# Mutations in a minibinder against a Caldilineaceae DUF2442 domain-containing protein

The binder covered a surface with two parts: a helical stretch near the target's C-terminus, mixing hydrophobic and polar side chains, and an adjoining patch of largely polar loops. The target was a DUF2442 domain-containing protein from a Caldilineaceae bacterium, and the binder was a 74-residue miniprotein.

Target sequence: MNLETFVNVVSAEVVGPYQIRLTFDDGLERVIDFREVLHGPVFAPLHDQTIFAQVTVNQDTGTIEWPTGADFSPVVLHDWPDYVEVLKQQQRHLAVV

Starting binder sequence: SMTTEELVAEIKARLEAAKKKGLPRKVGGLANADEVIAYIDEYGSEFSAEELEKMLQIVIAHIPLDLRKKAAQQ

Structure prediction before any mutation:
């Protein structure tokens, strides 16, 4: 997948405590568990389930975002298995507090 | 294939270039490019070259997202 490309999220449905079912405009469907990547100043507020559940698809960016301003690149979401372990390691460093 | 030192330098160069364009304000789990640069300065030696390549891909992937957000606010 070209990292600067045209893949867009077209739907997002919360299906678990930290789990979202995403569909993309190329037909891919993916359920992502975000629990282990919700640390650091941008993502730590999303541990609050009432905030996490307010995820929306922004049609101008083609990706999900939360009211806090947190978001993910649609390419990273689309290819999640390629990036999740690096994201988890980053979170371990940021989760000290 | 890039060395870990070259990958760290490339990640930082991309973030510095984005800062000059007023991007990005939120990158990964950190609030701004300066925090990501500080993170890489502190923890970058703990990652393999393969892991740093993935981090570079994440940084690169976020720049177009920030550009689209900026354009939508125009």
């Amino acid at each position: 997948m070209n990292l600067e490309t045209f893949v867009n999220v077209v739907s997002a449905e919360v299906v678990g405590p930290y789990q979202i079912r995403l569909t993309f405009d190329d037909g891919l469907e993916r359920v992502i568990d975000f629990r282990e990547v919700l640390h650091g100043p941008v993502f730590a507020p999303l541990h609050d389930q009432t905030i996490f559940a307010q995820v929306t698809v922004n049609q101008d960016t083609g990706t999900i975002e939360w009211p806090t301003g947190a978001d993910f690149s649609p390419v990273v979401l689309h290819d999640w298995p390629d990036y999740v372990e690096v994201l988890k390691q980053q979170q371990r460093h940021l989760a000290v507090v | 294939s890039m060395t870990t030192e070259e990958l760290v330098a490339e990640i930082k160069a991309r973030l510095e270039a984005a800062k000059k364009k007023g991007l990005p304000r939120k990158v990964g789990g950190l609030a701004n490019a300066d925090e990501v640069i500080a993170y890489i300065d502190e923890y970058g030696s703990e990652f393999s070259a393969e892991e740093l390549e993935k981090m570079l891909q994440i940084v690169i992937a976020h720049i177009p997202l920030d550009l689209r957000k900026k354009a939508a606010q125009q």

All structures and outcomes were computed predictions, and nothing was measured in a laboratory. Each trial mutated the best design so far, called the baseline, and was compared with it.

## Trial 1: leucine 30 to arginine, tyrosine 39 to tryptophan

This pair of mutations ranked lower than the starting design. The binder's loop residue Leu30 had rested against target Leu94, while Tyr39, in helix 2, had touched target Gln90 and hydrogen-bonded to His93. The variant could not be placed reliably, so neither the added charge nor the larger ring could be singled out.

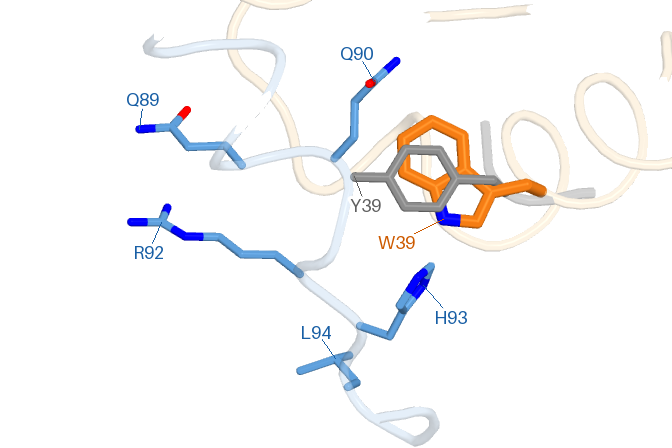
Tyrosine 39 to tryptophan near target Gln90, His93 and Leu94, with the old side chain gray, the new one orange and target residues blue. In every panel, a dashed line is a polar contact in that particular model; only those that persist from model to model count as bonds in the text.

## Trial 2: glutamate 46 to serine, glutamine 57 to phenylalanine

These mutations left the ranking essentially unchanged and were not kept. Ser46, in helix 2, lost the glutamate's hydrogen bond to target His93. In helix 3, Phe57 gave up a hydrogen bond to target Tyr83 but lay against that ring and Leu3, and binder Lys54 gained a bond to the backbone of target Asp82. Gains and losses may have cancelled.

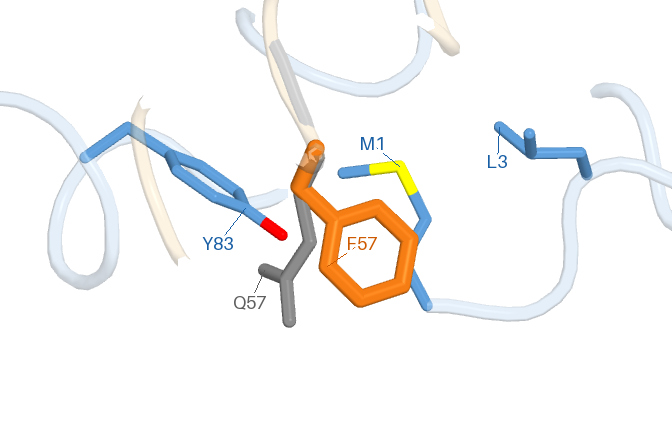
Glutamine 57 to phenylalanine, with target Met1, Leu3 and Tyr83.

## Trial 3: alanine 61 to glutamine, lysine 69 to glutamate

The two helix 3 mutations were expected to reduce affinity greatly. Ala61 had hydrogen-bonded through its backbone to target Ser73, and Lys69 had formed a salt bridge with target Asp71. No dependable binding mode emerged, although repulsion from Asp71 and crowding by the glutamine were both plausible causes.

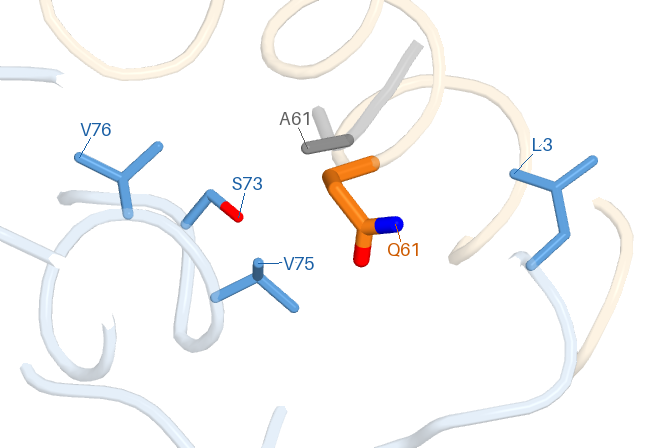
Alanine 61 to glutamine, with target Ser73, Val75 and Val76.

## Trial 4: glutamate 51 to serine, methionine 55 to alanine

With both side chains shortened, the design ranked lower. These helix 3 residues had covered target Val86, and Glu51 had also hydrogen-bonded to target Gln89. The valine may have been left exposed, but the variant's placement was uncertain.

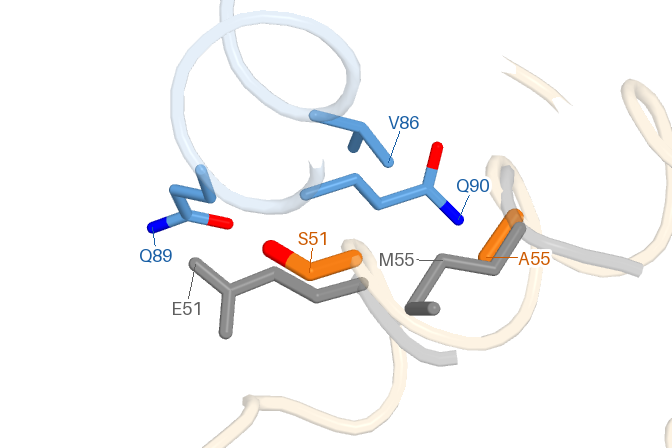
Glutamate 51 to serine and methionine 55 to alanine, with target Val86, Gln89 and Gln90.

## Trial 5: tyrosine 43 to glutamine

Glutamine at position 43 was expected to reduce affinity. Tyr43, in helix 2, had leaned on target His93. The variant had no reliable pose, but a flexible amide probably offered the histidine less surface than an aromatic ring.

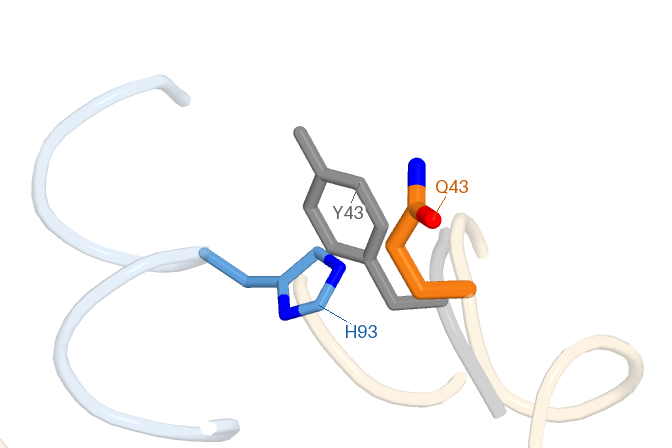
Tyrosine 43 to glutamine beside target His93.

## Trial 6: leucine 30 to phenylalanine, glutamate 51 to arginine

This variant ranked far lower. Leu30 had contacted target Leu94, and Glu51 had met target Val86 and Gln89. Either the rigid ring or the reversed charge might have disturbed those contacts, but the modelled complex was too uncertain to tell.

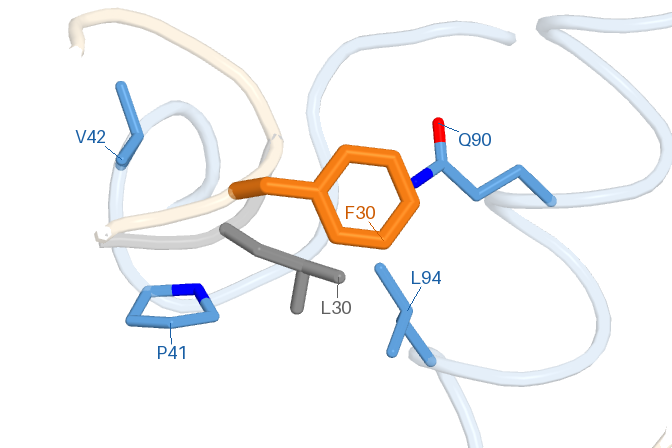
Leucine 30 to phenylalanine, superimposed on the earlier design's pose, with target Pro41, Val42, Gln90 and Leu94.

## Trial 7: glycine 28 to phenylalanine, glutamine 57 to glutamate

Together these mutations were expected to enhance affinity, and both entered the baseline. In the binder's loop, Gly28 had only grazed target Val42 and Phe43, whereas Phe28 packed against target Gln90. Glu57 kept the glutamine's packing and hydrogen bond with target Tyr83. The ring supplied the new contact, but this trial did not separate the two contributions.

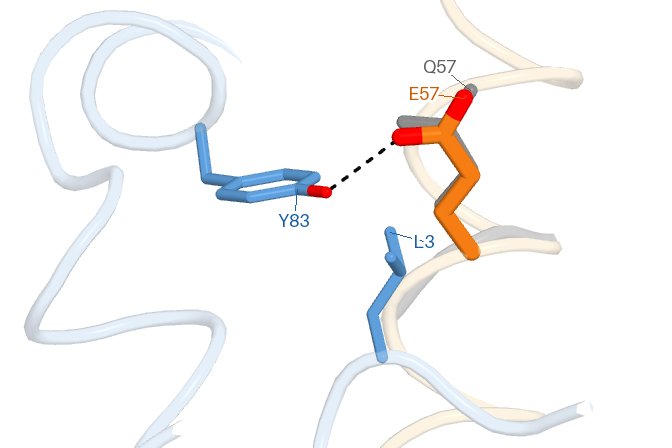
Glutamine 57 to glutamate, with target Leu3 and Tyr83.

## Trial 8: alanine 31 to proline

Proline at position 31 ranked far higher and was carried forward. Ala31 had scarcely reached target Val42, while Pro31 sat against target Pro41. Nearby, binder Lys26 gained contact with target Val42, and Phe28 added packing against target Leu87 and a backbone hydrogen bond to Gln91. Proline restricts backbone rotation, so it may have held the whole loop in a shape that fitted the target.

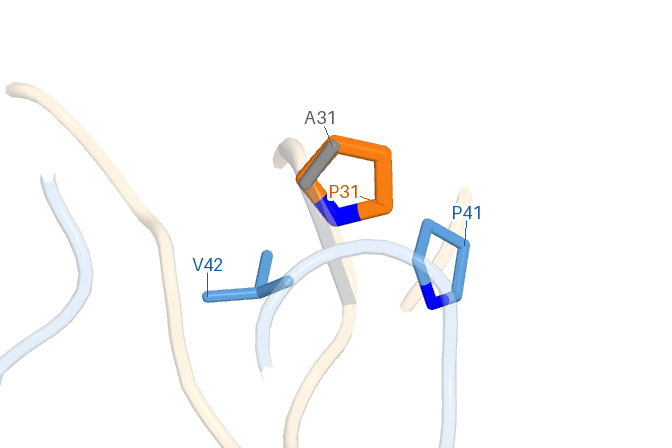
Alanine 31 to proline, with target Pro41 and Val42.

## Trial 9: phenylalanine 28 to glycine

Restoring glycine was expected to reduce affinity sharply. Phe28 had packed against target Leu87 and Gln90 and made backbone hydrogen bonds to Gln90 and Gln91; Gly28 merely brushed the surface. Binder His62 also shifted from target Ser73 to Asp71. This single reversal showed that the baseline depended on Phe28, probably because its ring anchored the loop.

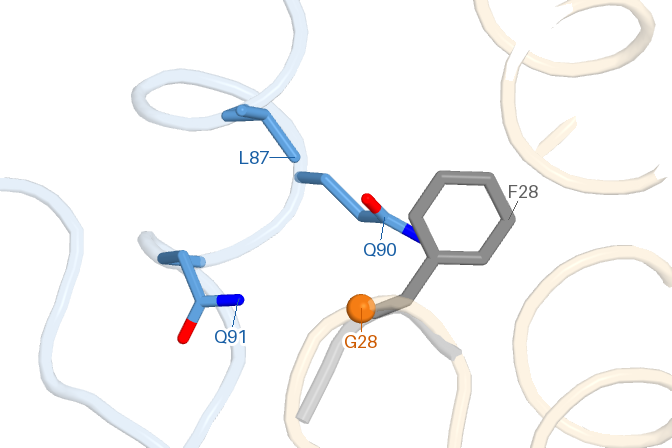
Phenylalanine 28 to glycine, with target Leu87, Gln90 and Gln91.

## Trial 10: phenylalanine 47 to serine, glutamate 51 to tyrosine

The double mutant ranked much lower. The binder's loop residue Phe47 had spanned target Val86, Gln89, Gln90 and His93, but Ser47 made no lasting contact. Tyr51 still touched target Val86 and added Gln89, while binder Tyr39 and Glu46 each lost a hydrogen bond. The new ring apparently could not replace the one removed.

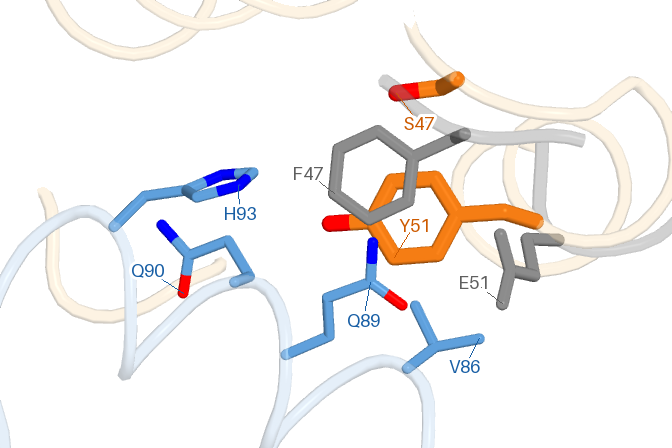
Phenylalanine 47 to serine and glutamate 51 to tyrosine, with target Val86, Gln89, Gln90 and His93.

## Trial 11: phenylalanine 28 to glycine, histidine 62 to arginine

Reduced affinity was expected from this combination. Gly28 again lost the phenylalanine's packing and backbone bonds. In helix 3, Arg62 exchanged the histidine's contacts with target Ser73 for a salt bridge to Asp71. The decline was milder than with glycine alone, suggesting that arginine partly compensated.

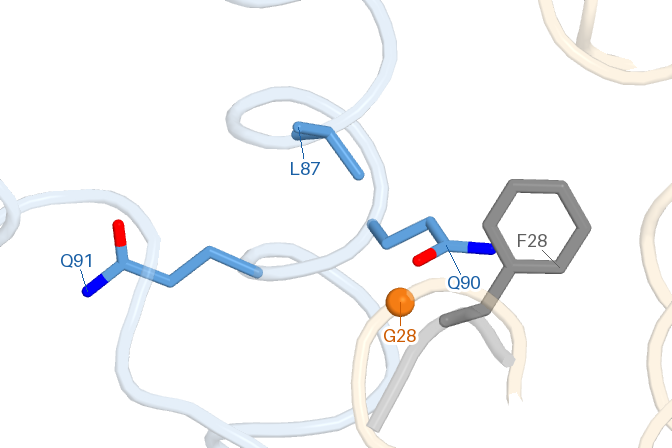
Phenylalanine 28 to glycine near target Leu87, Gln90 and Gln91.

## Trial 12: tyrosine 39 to serine, glutamate 46 to leucine

These helix 2 mutations ranked far lower. Both original residues had hydrogen-bonded to target His93; Ser39 engaged only target Leu94, and Leu46 had no stable partner. Binder Phe28, Ile40 and Phe47 also gained contact with Leu94, but Phe28 lost its backbone bonds and its hold on target Leu87, suggesting that the interface had slipped.

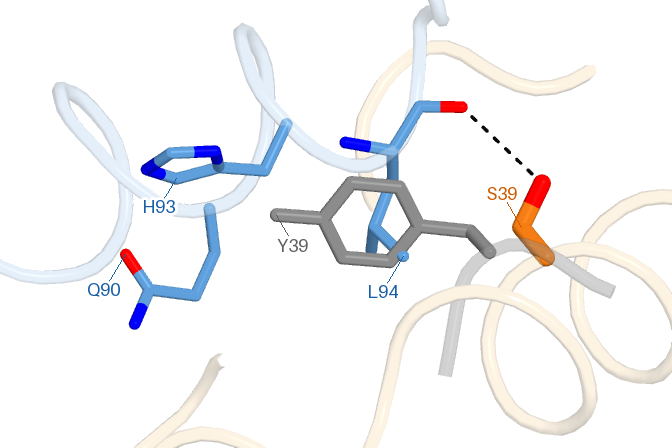
Tyrosine 39 to serine, with target Gln90, His93 and Leu94.

## Trial 13: histidine 62 to glutamate, proline 64 to glutamate

The design with both glutamates ranked higher and became the baseline. Glu62 preserved the histidine's packing and its hydrogen bond to the backbone of target Ser73, but lay near the like-charged target Asp71. Glu64 lost the proline's contact with target Phe6. The contacts did not explain the gain. Removing a proline may have steadied helix 3, although neither mutation was tested alone.

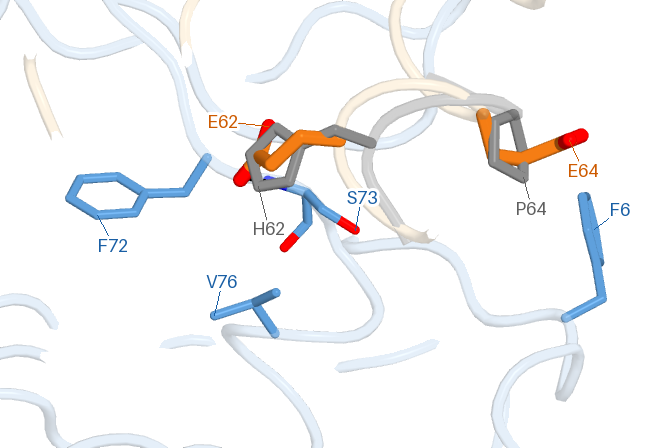
Histidine 62 and proline 64 to glutamate, with target Phe6, Phe72, Ser73 and Val76.

## Trial 14: tyrosine 39 to threonine

Threonine at position 39 was expected to reduce affinity. Tyr39 had contacted target Gln90, His93 and Leu94 and hydrogen-bonded to the histidine. Thr39, presumably too short, held none of these, and binder Phe28 and Phe47 lost their respective links to target Gln91 and Val86.

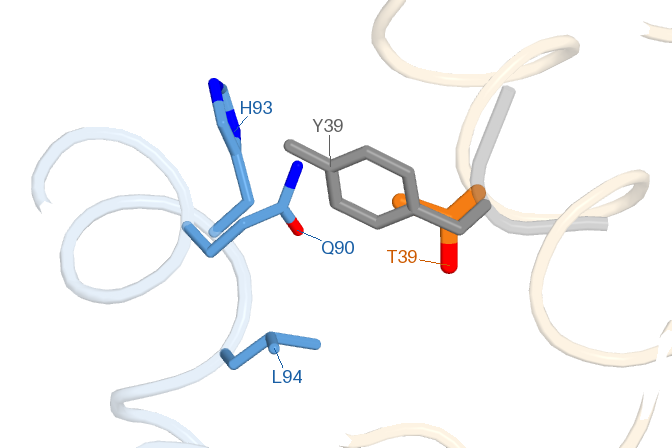
Tyrosine 39 to threonine, with target Gln90, His93 and Leu94.

## Trial 15: tyrosine 39 to leucine

With leucine at position 39, the design ranked lower. Of the tyrosine's partners, Leu39 retained only target Gln90. Binder Phe28 and Phe47 suffered the same losses as with threonine, and Glu46 lost its bond to target His93. Hydrophobic bulk alone seemed unable to replace a long, hydroxyl-bearing ring.

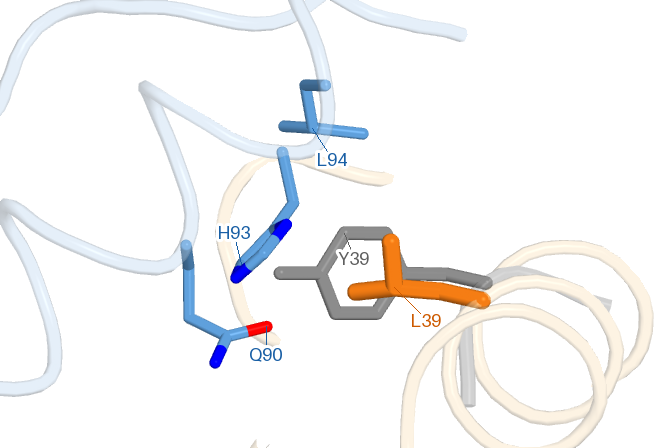
Tyrosine 39 to leucine, with target Gln90, His93 and Leu94.

## Trial 16: glutamate 51 to leucine

Leucine at position 51 was expected to reduce affinity. Both side chains lay against target Val86, so the contacts left the result unexplained. Glutamate may have better suited a site bordered by the polar target Gln89.

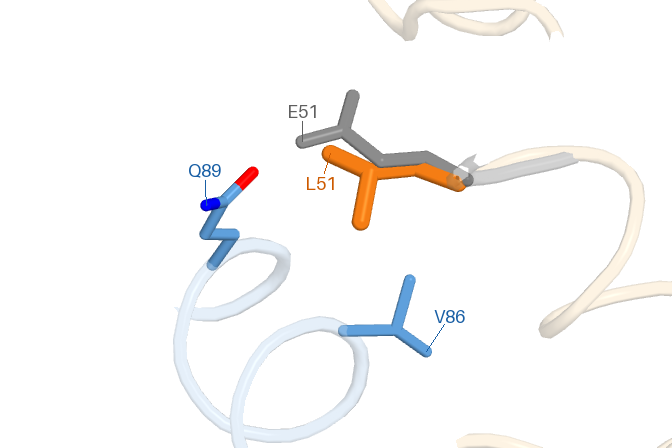
Glutamate 51 to leucine, with target Val86 and Gln89.

## The final design

The best design came from trial 13 and ranked far higher than the start, with a confidently predicted interface. It carried glycine 28 to phenylalanine, alanine 31 to proline, and glutamine 57, histidine 62 and proline 64 each to glutamate.

Final binder sequence: SMTTEELVAEIKARLEAAKKKGLPRKVFGLPNADEVIAYIDEYGSEFSAEELEKMLEIVIAEIELDLRKKAAQQ

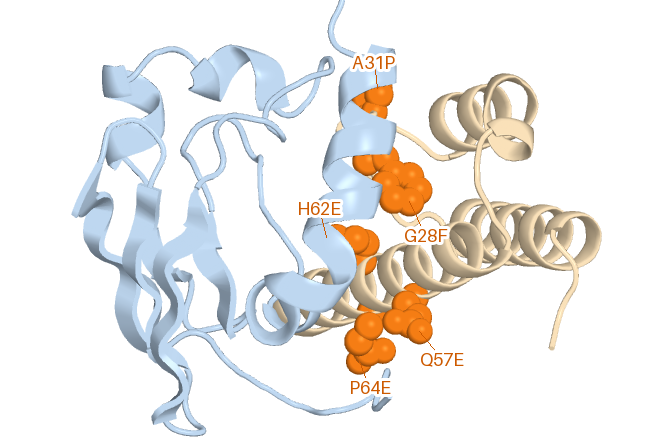
The final complex, with the target pale blue, the binder pale orange and side chains that differ from the start as orange spheres.

## What the predictions favored

The predictions favored aromatic binder residues along the target's helical surface from Val86 to Leu94: Phe28 against Leu87 and Gln90, Tyr39 hydrogen-bonded to His93, and Tyr43 beside that histidine. Single mutations supported each of these, while the evidence for binder Phe47 came from a pair. They also favored Pro31 in the binder's loop, facing target Pro41, and glutamate over leucine at binder position 51.

In helix 3, paired mutations gave more tentative support to Met55 against target Val86, a positive Lys69 opposite target Asp71, and glutamates at positions 62 and 64. By these predictions, the changes to avoid were replacing the interface rings with smaller side chains and, less certainly, reversing the charge at binder positions 51 or 69 or putting arginine or phenylalanine in place of Leu30.